# Editing a minibinder against RsfS

The target is ribosomal silencing factor RsfS.

Target sequence: MNLTQQQRLVIDALEDVKAQDIKVFNTSHMTGLFDRVIIASGASNRQTRSLASSVANKAREHGLSIIAYEGEDSGEWVLVDLGDIVVHCMQPAIRQYYNLEEIWGGKPVRVKLLPQSTQPSLPSYSEDFNDGDFGDE

Starting binder sequence: QEEFDAFLAELKAEVAEADRREAQALVIRFLAEARENRPPPSEDDEEARRTFQEQFRELLEAYREYRRRQ

Predicted structure:
């Protein structure tokens, strides 16, 4: 499975659990340790653990090995190391505290995401009310 | 804390001489230890964040310096 396929797999797994604020960073030009870093948020420790579990399960289903799985006990920051891709599942406050995104130059790679995956880490109004189809929503 | 600073210094030295897989494992260990040693939330979070980021950058740079010289 190539890097693009692995990246899509991870993003799909995160979206399955309704991850918020998914960001992907290309790190291959900055370090030889990883080719991608993917960061996403869950609203609670339970959801954050579920994000990481979803990534690990989907990776295993496609024959990928989980090299490391760290932080499940607390659920504030759960890391899944797939080798070329490292996935950070973080509560928003913890994500802001460490600000790993700044380390990678602050510009995420553009990737195709479902609308809910681009939403802020906090709940907000649904977009369906503003659909232009009066009364049907 | 002095114990974490000593840990980081040893880790940087190990990363500087590690192959890719070993260096990946060392970086993951750094992140796990940093998480366990996070200061209480009532401290100056911005300074703590900058310190963490500097430490992380130094660790990544230790590996990059090795590759650049090879």
């Amino acid at each position: 499975m190539n890097l693009t396929q692995q990246q899509r797999l991870v993003i799909d797994a995160l979206e399955d659990v309704k991850a918020q604020d998914i960001k992907v960073f290309n790190t291959s030009h900055m370090t030889g340790l990883f080719d991608r870093v993917i960061i996403a948020s869950g609203a609670s420790n339970r959801q954050t653990r579920s994000l990481a579990s979803s990534v690990a399960n989907k990776a295993r289903e496609h024959g990928l090995s989980i090299i490391a799985y760290e932080g499940e006990d607390s659920g504030e920051w759960v890391l899944v190391d797939l080798g070329d891709i490292v996935v950070h599942c973080m509560q928003p406050a913890i994500r802001q505290y460490y600000n790993l995104e700044e380390i990678w130059g602050g510009k995420p790679v553009r990737v195709k995401l479902l609308p809910q995956s681009t939403q802020p880490s906090l709940p907000s109004y649904s977009e369906d009310f503003n659909d232009g189809d009066f009364g049907d929503e | 804390q002095e114990e974490f600073d000593a840990f980081l210094a040893e880790l940087k030295a190990e990363v500087a001489e590690a192959d890719r897989r070993e260096a990946q494992a060392l970086v993951i260990r750094f992140l796990a230890e940093a998480r366990e040693n996070r200061p209480p939330p009532s401290e100056d979070d911005e300074e703590a964040r900058r310190t963490f980021q500097e430490q992380f950058r130094e660790l990544l740079e230790a590996y990059r310096e090795y590759r650049r010289r090879q």

All structures and binding effects described here are computed by a prediction model, not measured in a laboratory.

## Trial 1

How does the starting binder respond to L31K+R67L?

Result: The modelled interface deteriorates sharply. Originally, L31 rests against target W77, while R67 only grazes target G32. The variant cannot be placed reliably, perhaps because a charged lysine suits this aromatic patch poorly. The starting design remains the parent sequence, the running best on which edits are made.

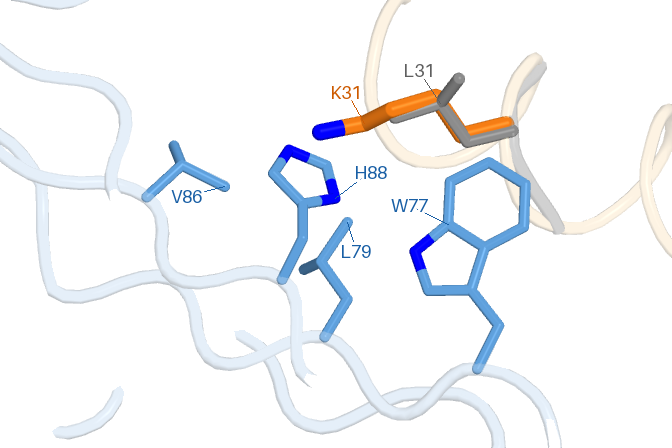
L31K is overlaid on the parent pose near target W77, L79 and H88, with the old side chain gray, the new one orange and target residues blue. The close-ups each come from a single predicted structure, whose polar contacts are dashed; a bond that most other predictions lack is treated as absent in the text.

## Trial 2

What follows from Q24F+R49L?

Result: The variant comes out far behind in the prediction and is dropped. Binder Q24 hydrogen-bonds to the backbone of target L33 and G83, and binder R49 lies along target Y97, Y98 and N99. Neither replacement side chain can hydrogen-bond, which may explain why no dependable binding arrangement emerges.

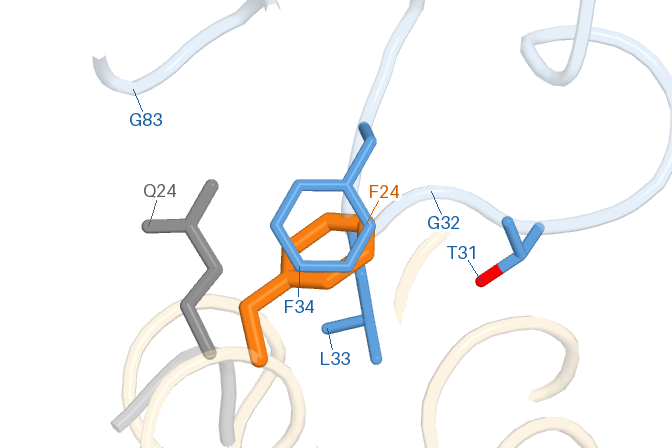
Q24F is superimposed on the parent pose beside target L33, F34 and G83.

## Trial 3

What does R57K+R64K do?

Result: The prediction is about level, and the parent sequence stays. K57 leans on target I103, which the arginine only brushed, while binder position 64 still skims target M30. Keeping the charge at these marginal contacts apparently changes little.

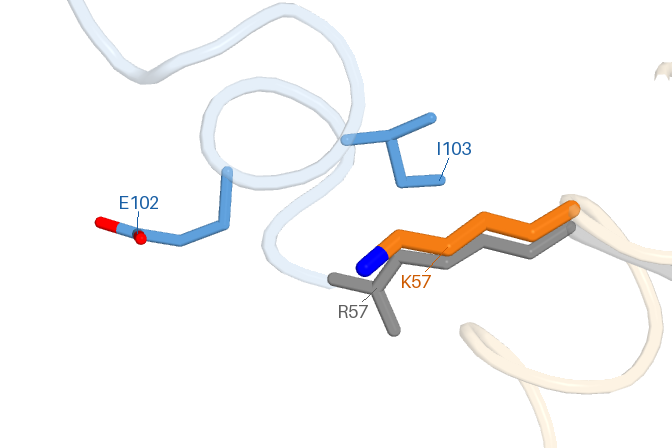
R57K appears beside target E102 and I103.

## Trial 4

How does I28L+A48L fare?

Result: It falls far behind in the prediction and is discarded. In the parent sequence, I28 contacts target E70 and L79, and A48 just reaches target Y97. Altered branching or added bulk could spoil the fit, but the variant's placement is too uncertain to tell.

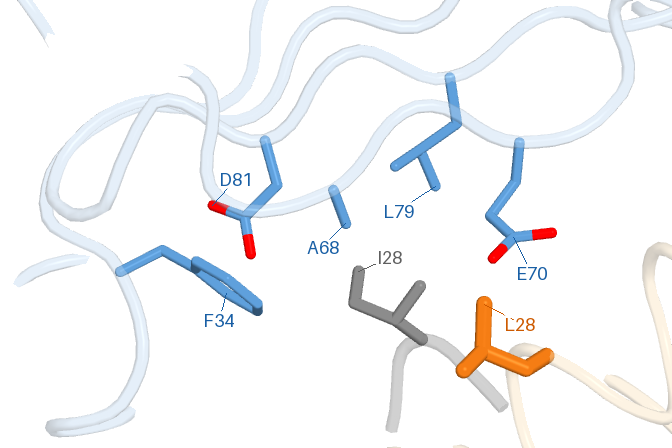
I28L is overlaid on the parent pose near target E70, L79 and D81.

## Trial 5

What happens with L31Y+A32F in binder helix 2?

Result: The modelled interface deteriorates greatly, so neither edit stays. Beforehand, L31 meets target W77 and A32 lightly touches target E70. Two aromatic rings may crowd this area, though there is no trustworthy pose to confirm it.

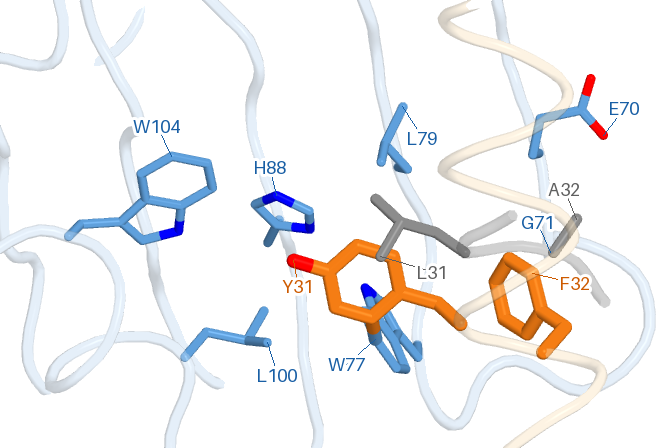
L31Y+A32F is shown with target E70, W77 and L79.

## Trial 6

Where does R49M+Q53R, in binder helix 3, leave the design?

Result: Far behind in the prediction, and the pair is rejected. Binder R49 and Q53 both engage target Y98 and N99, the glutamine through hydrogen bonds to their backbone. The replacements may not reproduce that geometry; their own contacts cannot be assigned confidently.

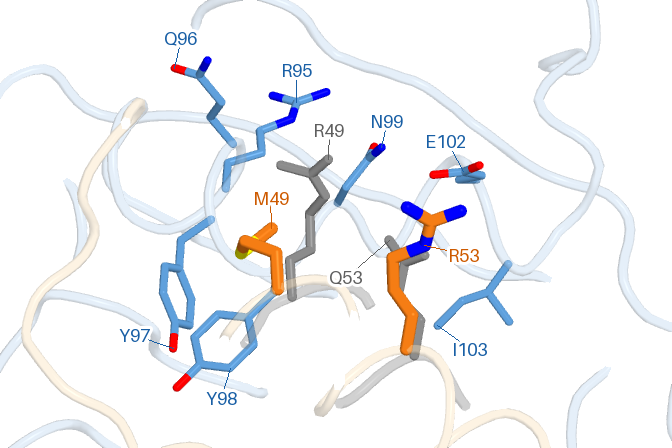
R49M+Q53R is laid over the parent pose near target Y97, Y98 and N99.

## Trial 7

What is the effect of Q24H+A34V?

Result: The modelled interface improves, and both edits enter the parent sequence. H24 keeps the hydrogen bond to target L33's backbone and trades the one to target G83 for one to D81. V34 packs against target Y98, which alanine scarcely reached. Along helix 2, binder V27, I28 and L31 gain contacts with target L33, V86 and L79, respectively. Either edit could underlie this apparently closer fit.

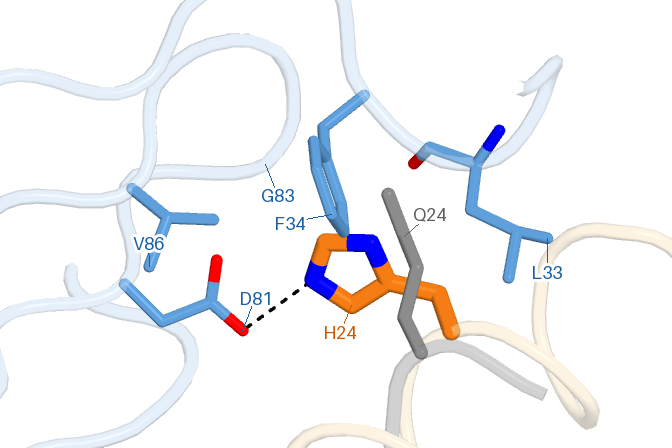
Q24H sits among target L33, F34, D81 and G83.

## Trial 8

How does R35I+Q53H compare with the updated parent sequence?

Result: It comes out ahead in the prediction and is carried forward. Where R35 touched target G71 and W77, I35 meets target W77 and L79, a plausible hydrophobic match. H53 preserves glutamine's hydrogen bonds and its contact with target I103, adding packing against target N99 and E102. Binder R49 loses a backbone hydrogen bond with target Q96, seemingly an affordable cost.

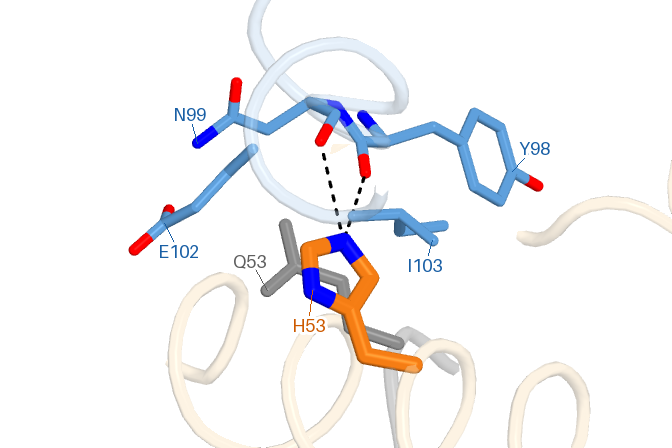
Q53H is drawn with target Y98, N99, E102 and I103.

## Trial 9

What comes of L31M+I35G?

Result: A large deterioration of the modelled interface rules the pair out. In the parent sequence, L31 and I35 together cover target L79, with I35 also on target W77. The variant finds no convincing placement. Glycine removes a side chain and tends to destabilize helices, although methionine could also contribute.

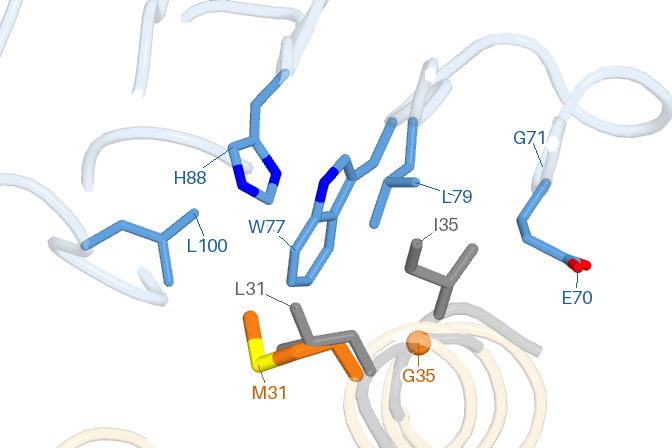
L31M+I35G is superimposed on the parent pose by target W77 and L79.

## Trial 10

How does the binder take V34S+H53V?

Result: The modelled interface deteriorates, and the parent sequence stands. S34 gives up valine's packing on target W77 and Y98, merely grazing the latter. V53 still touches target I103 but cannot hydrogen-bond to the target backbone. New packing by binder F52 and F56 apparently does not compensate.

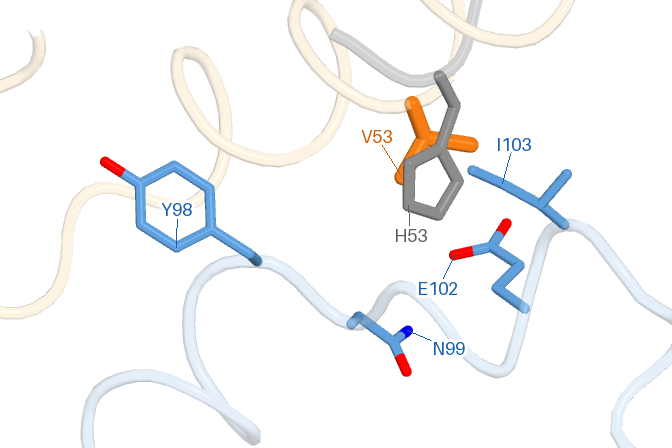
H53V appears near target Y98, N99 and I103.

## Trial 11

What does D45P+R64E bring?

Result: The design moves ahead in the prediction and becomes the parent sequence. P45, early in helix 3 where proline is often tolerated, rests on target Y97, which aspartate only brushed. R64 had no persistent partner, whereas E64 hydrogen-bonds to target T31 and the backbone of target G32. Binder R49 also regains its bond to target Q96. The pair may secure both ends of the helix.

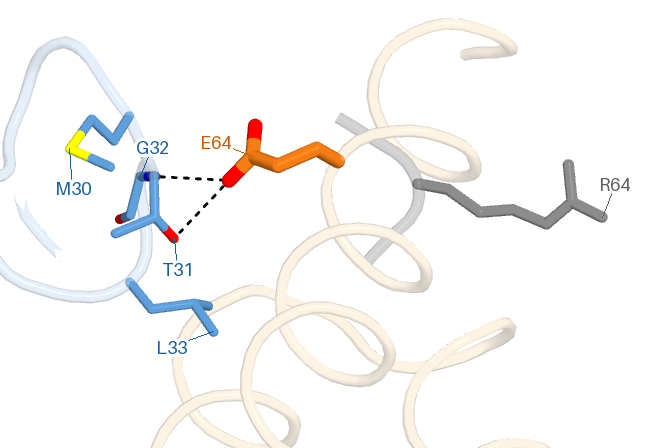
R64E is shown near target T31 and G32, with the old binder laid onto the new pose.

## Trial 12

What is the outcome of E2A+E54R?

Result: The modelled interface is essentially unchanged, and the edits are not adopted. Neither binder position holds a lasting target contact before or after, which probably explains the tolerance.

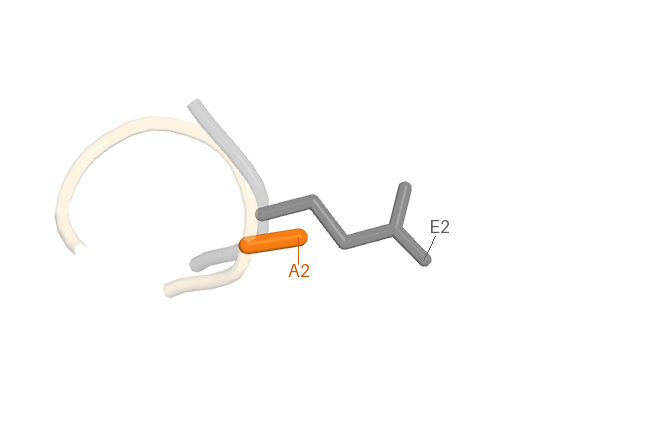
E2A is shown with no target residue close enough to draw.

## Trial 13

How does H24I+A32N perform?

Result: It lands far behind in the prediction and is set aside. Binder H24 hydrogen-bonds to target L33 and D81, and binder A32 now sits against target E70. Isoleucine's side chain cannot supply those bonds, a possible cause, but the variant's binding geometry is unresolved.

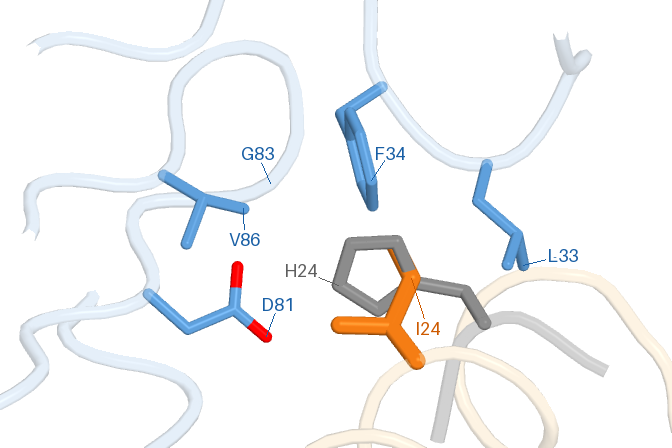
H24I is drawn beside target L33, F34 and D81.

## Trial 14

What changes with I28A+A32V?

Result: The modelled interface deteriorates severely, and the parent sequence is retained. I28 nestles against target L79, D81 and V86, while alanine only skims target A68 and L79. V32 keeps the contact with target E70. Binder V27, V34 and I35 lose contacts as H24 and L31 gain some, suggesting that helix 2 settles less favorably.

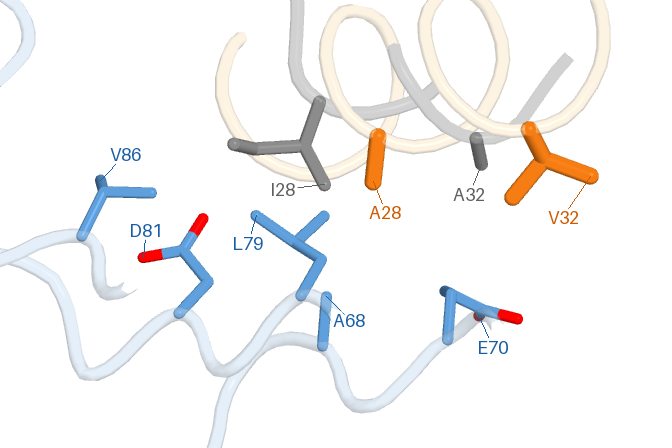
I28A+A32V appears with target E70, L79, D81 and V86.

## Trial 15

Where does A48E+F56Q stand?

Result: Behind in the prediction, so it is dropped. E48 turns a faint contact with target Y97 into a hydrogen bond, but Q56 hardly reaches target I103 and W104, which phenylalanine covered. The lost hydrophobic packing probably outweighs the new bond.

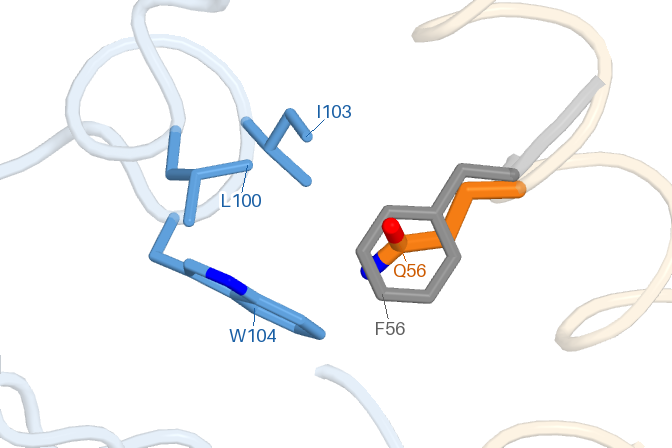
F56Q is shown beside target L100, I103 and W104.

## Trial 16

What happens under I35V+E64K?

Result: The modelled interface deteriorates, and neither edit is kept. The shorter V35 holds target W77 but loses L79. K64 exchanges glutamate's hydrogen bonds to target T31 and G32 for one to the backbone of target M30. Either loss could be responsible.

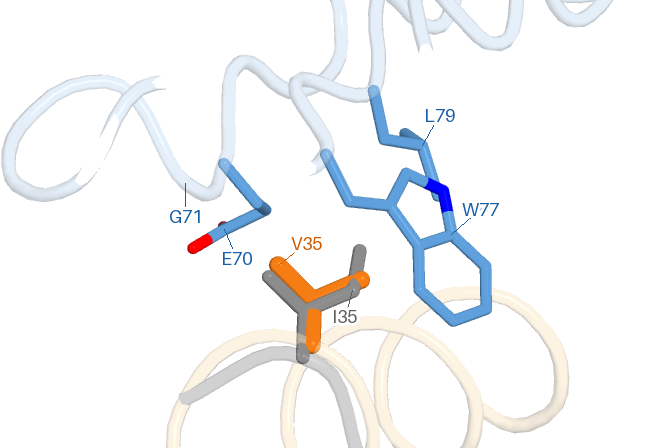
I35V sits near target W77 and L79.

## Trial 17

How does R20Y+E64Y turn out?

Result: The variant comes out far behind in the prediction and is discarded. Y20 still packs against target L33 and bonds to its backbone instead of G32's, but arginine's salt bridge to target D84 disappears. Y64 keeps none of glutamate's contacts, and binder Y63 loses target G32. Charged side chains seem better suited to this region.

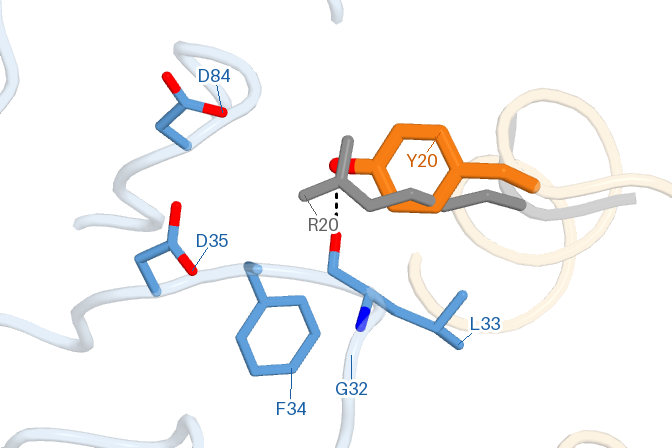
R20Y is drawn with target G32, L33 and D84.

## Trial 18

What does R38I+H53G produce?

Result: The modelled interface deteriorates, leaving the parent sequence in place. In the binder's loop, I38 touches target E76 and I94 but forfeits arginine's salt bridge to E76 and packing on target Y98. G53 loses all of histidine's contacts. The missing polar interactions likely outweigh packing gained elsewhere.

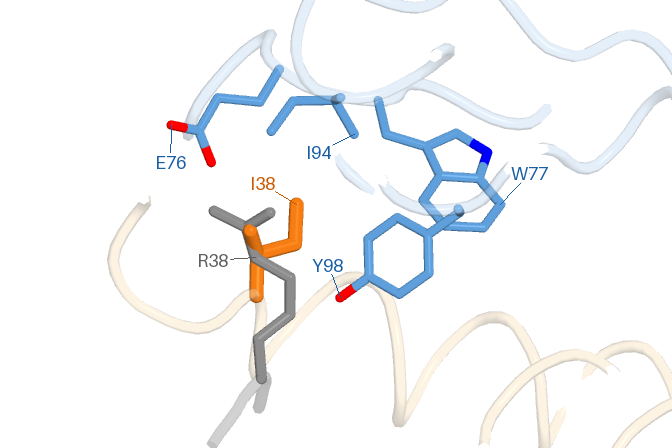
R38I appears among target E76, I94 and Y98.

## The resulting design and what RsfS wants

The best design carries Q24H+A34V+R35I+D45P+Q53H+R64E. It comes out far ahead of the start in the prediction, with a confidently modelled interface.

Final binder sequence: QEEFDAFLAELKAEVAEADRREAHALVIRFLAEVIENRPPPSEDPEEARRTFHEQFRELLEAYEEYRRRQ

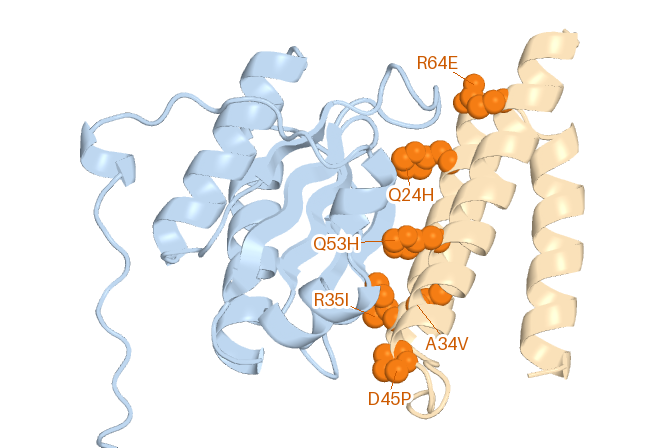
The whole complex shows the target in pale blue, the binder in pale orange and the side chains changed from the start as orange spheres.

Because edits came in pairs, preferences at single positions are inferences. The predictions favor a hydrophobic center: aliphatic binder residues I28, L31, V34 and I35 over the target patch of W77, L79, V86 and Y98, and aromatic binder F52 and F56 against target L100, I103 and W104.

Around it, they favor specific polar partners. Binder H24 hydrogen-bonds to target L33 and D81, binder R49 and H53 to the target backbone from Q96 to N99, and binder E64 to target T31 and G32. Binder R20 and R38 form salt bridges with target D84 and E76, respectively, while binder P45 rests on target Y97.

The predictions argue against shrinking the central side chains, placing lysine or aromatic bulk around binder positions 31 and 32, and trading these hydrogen bonds or salt bridges for nonpolar contact.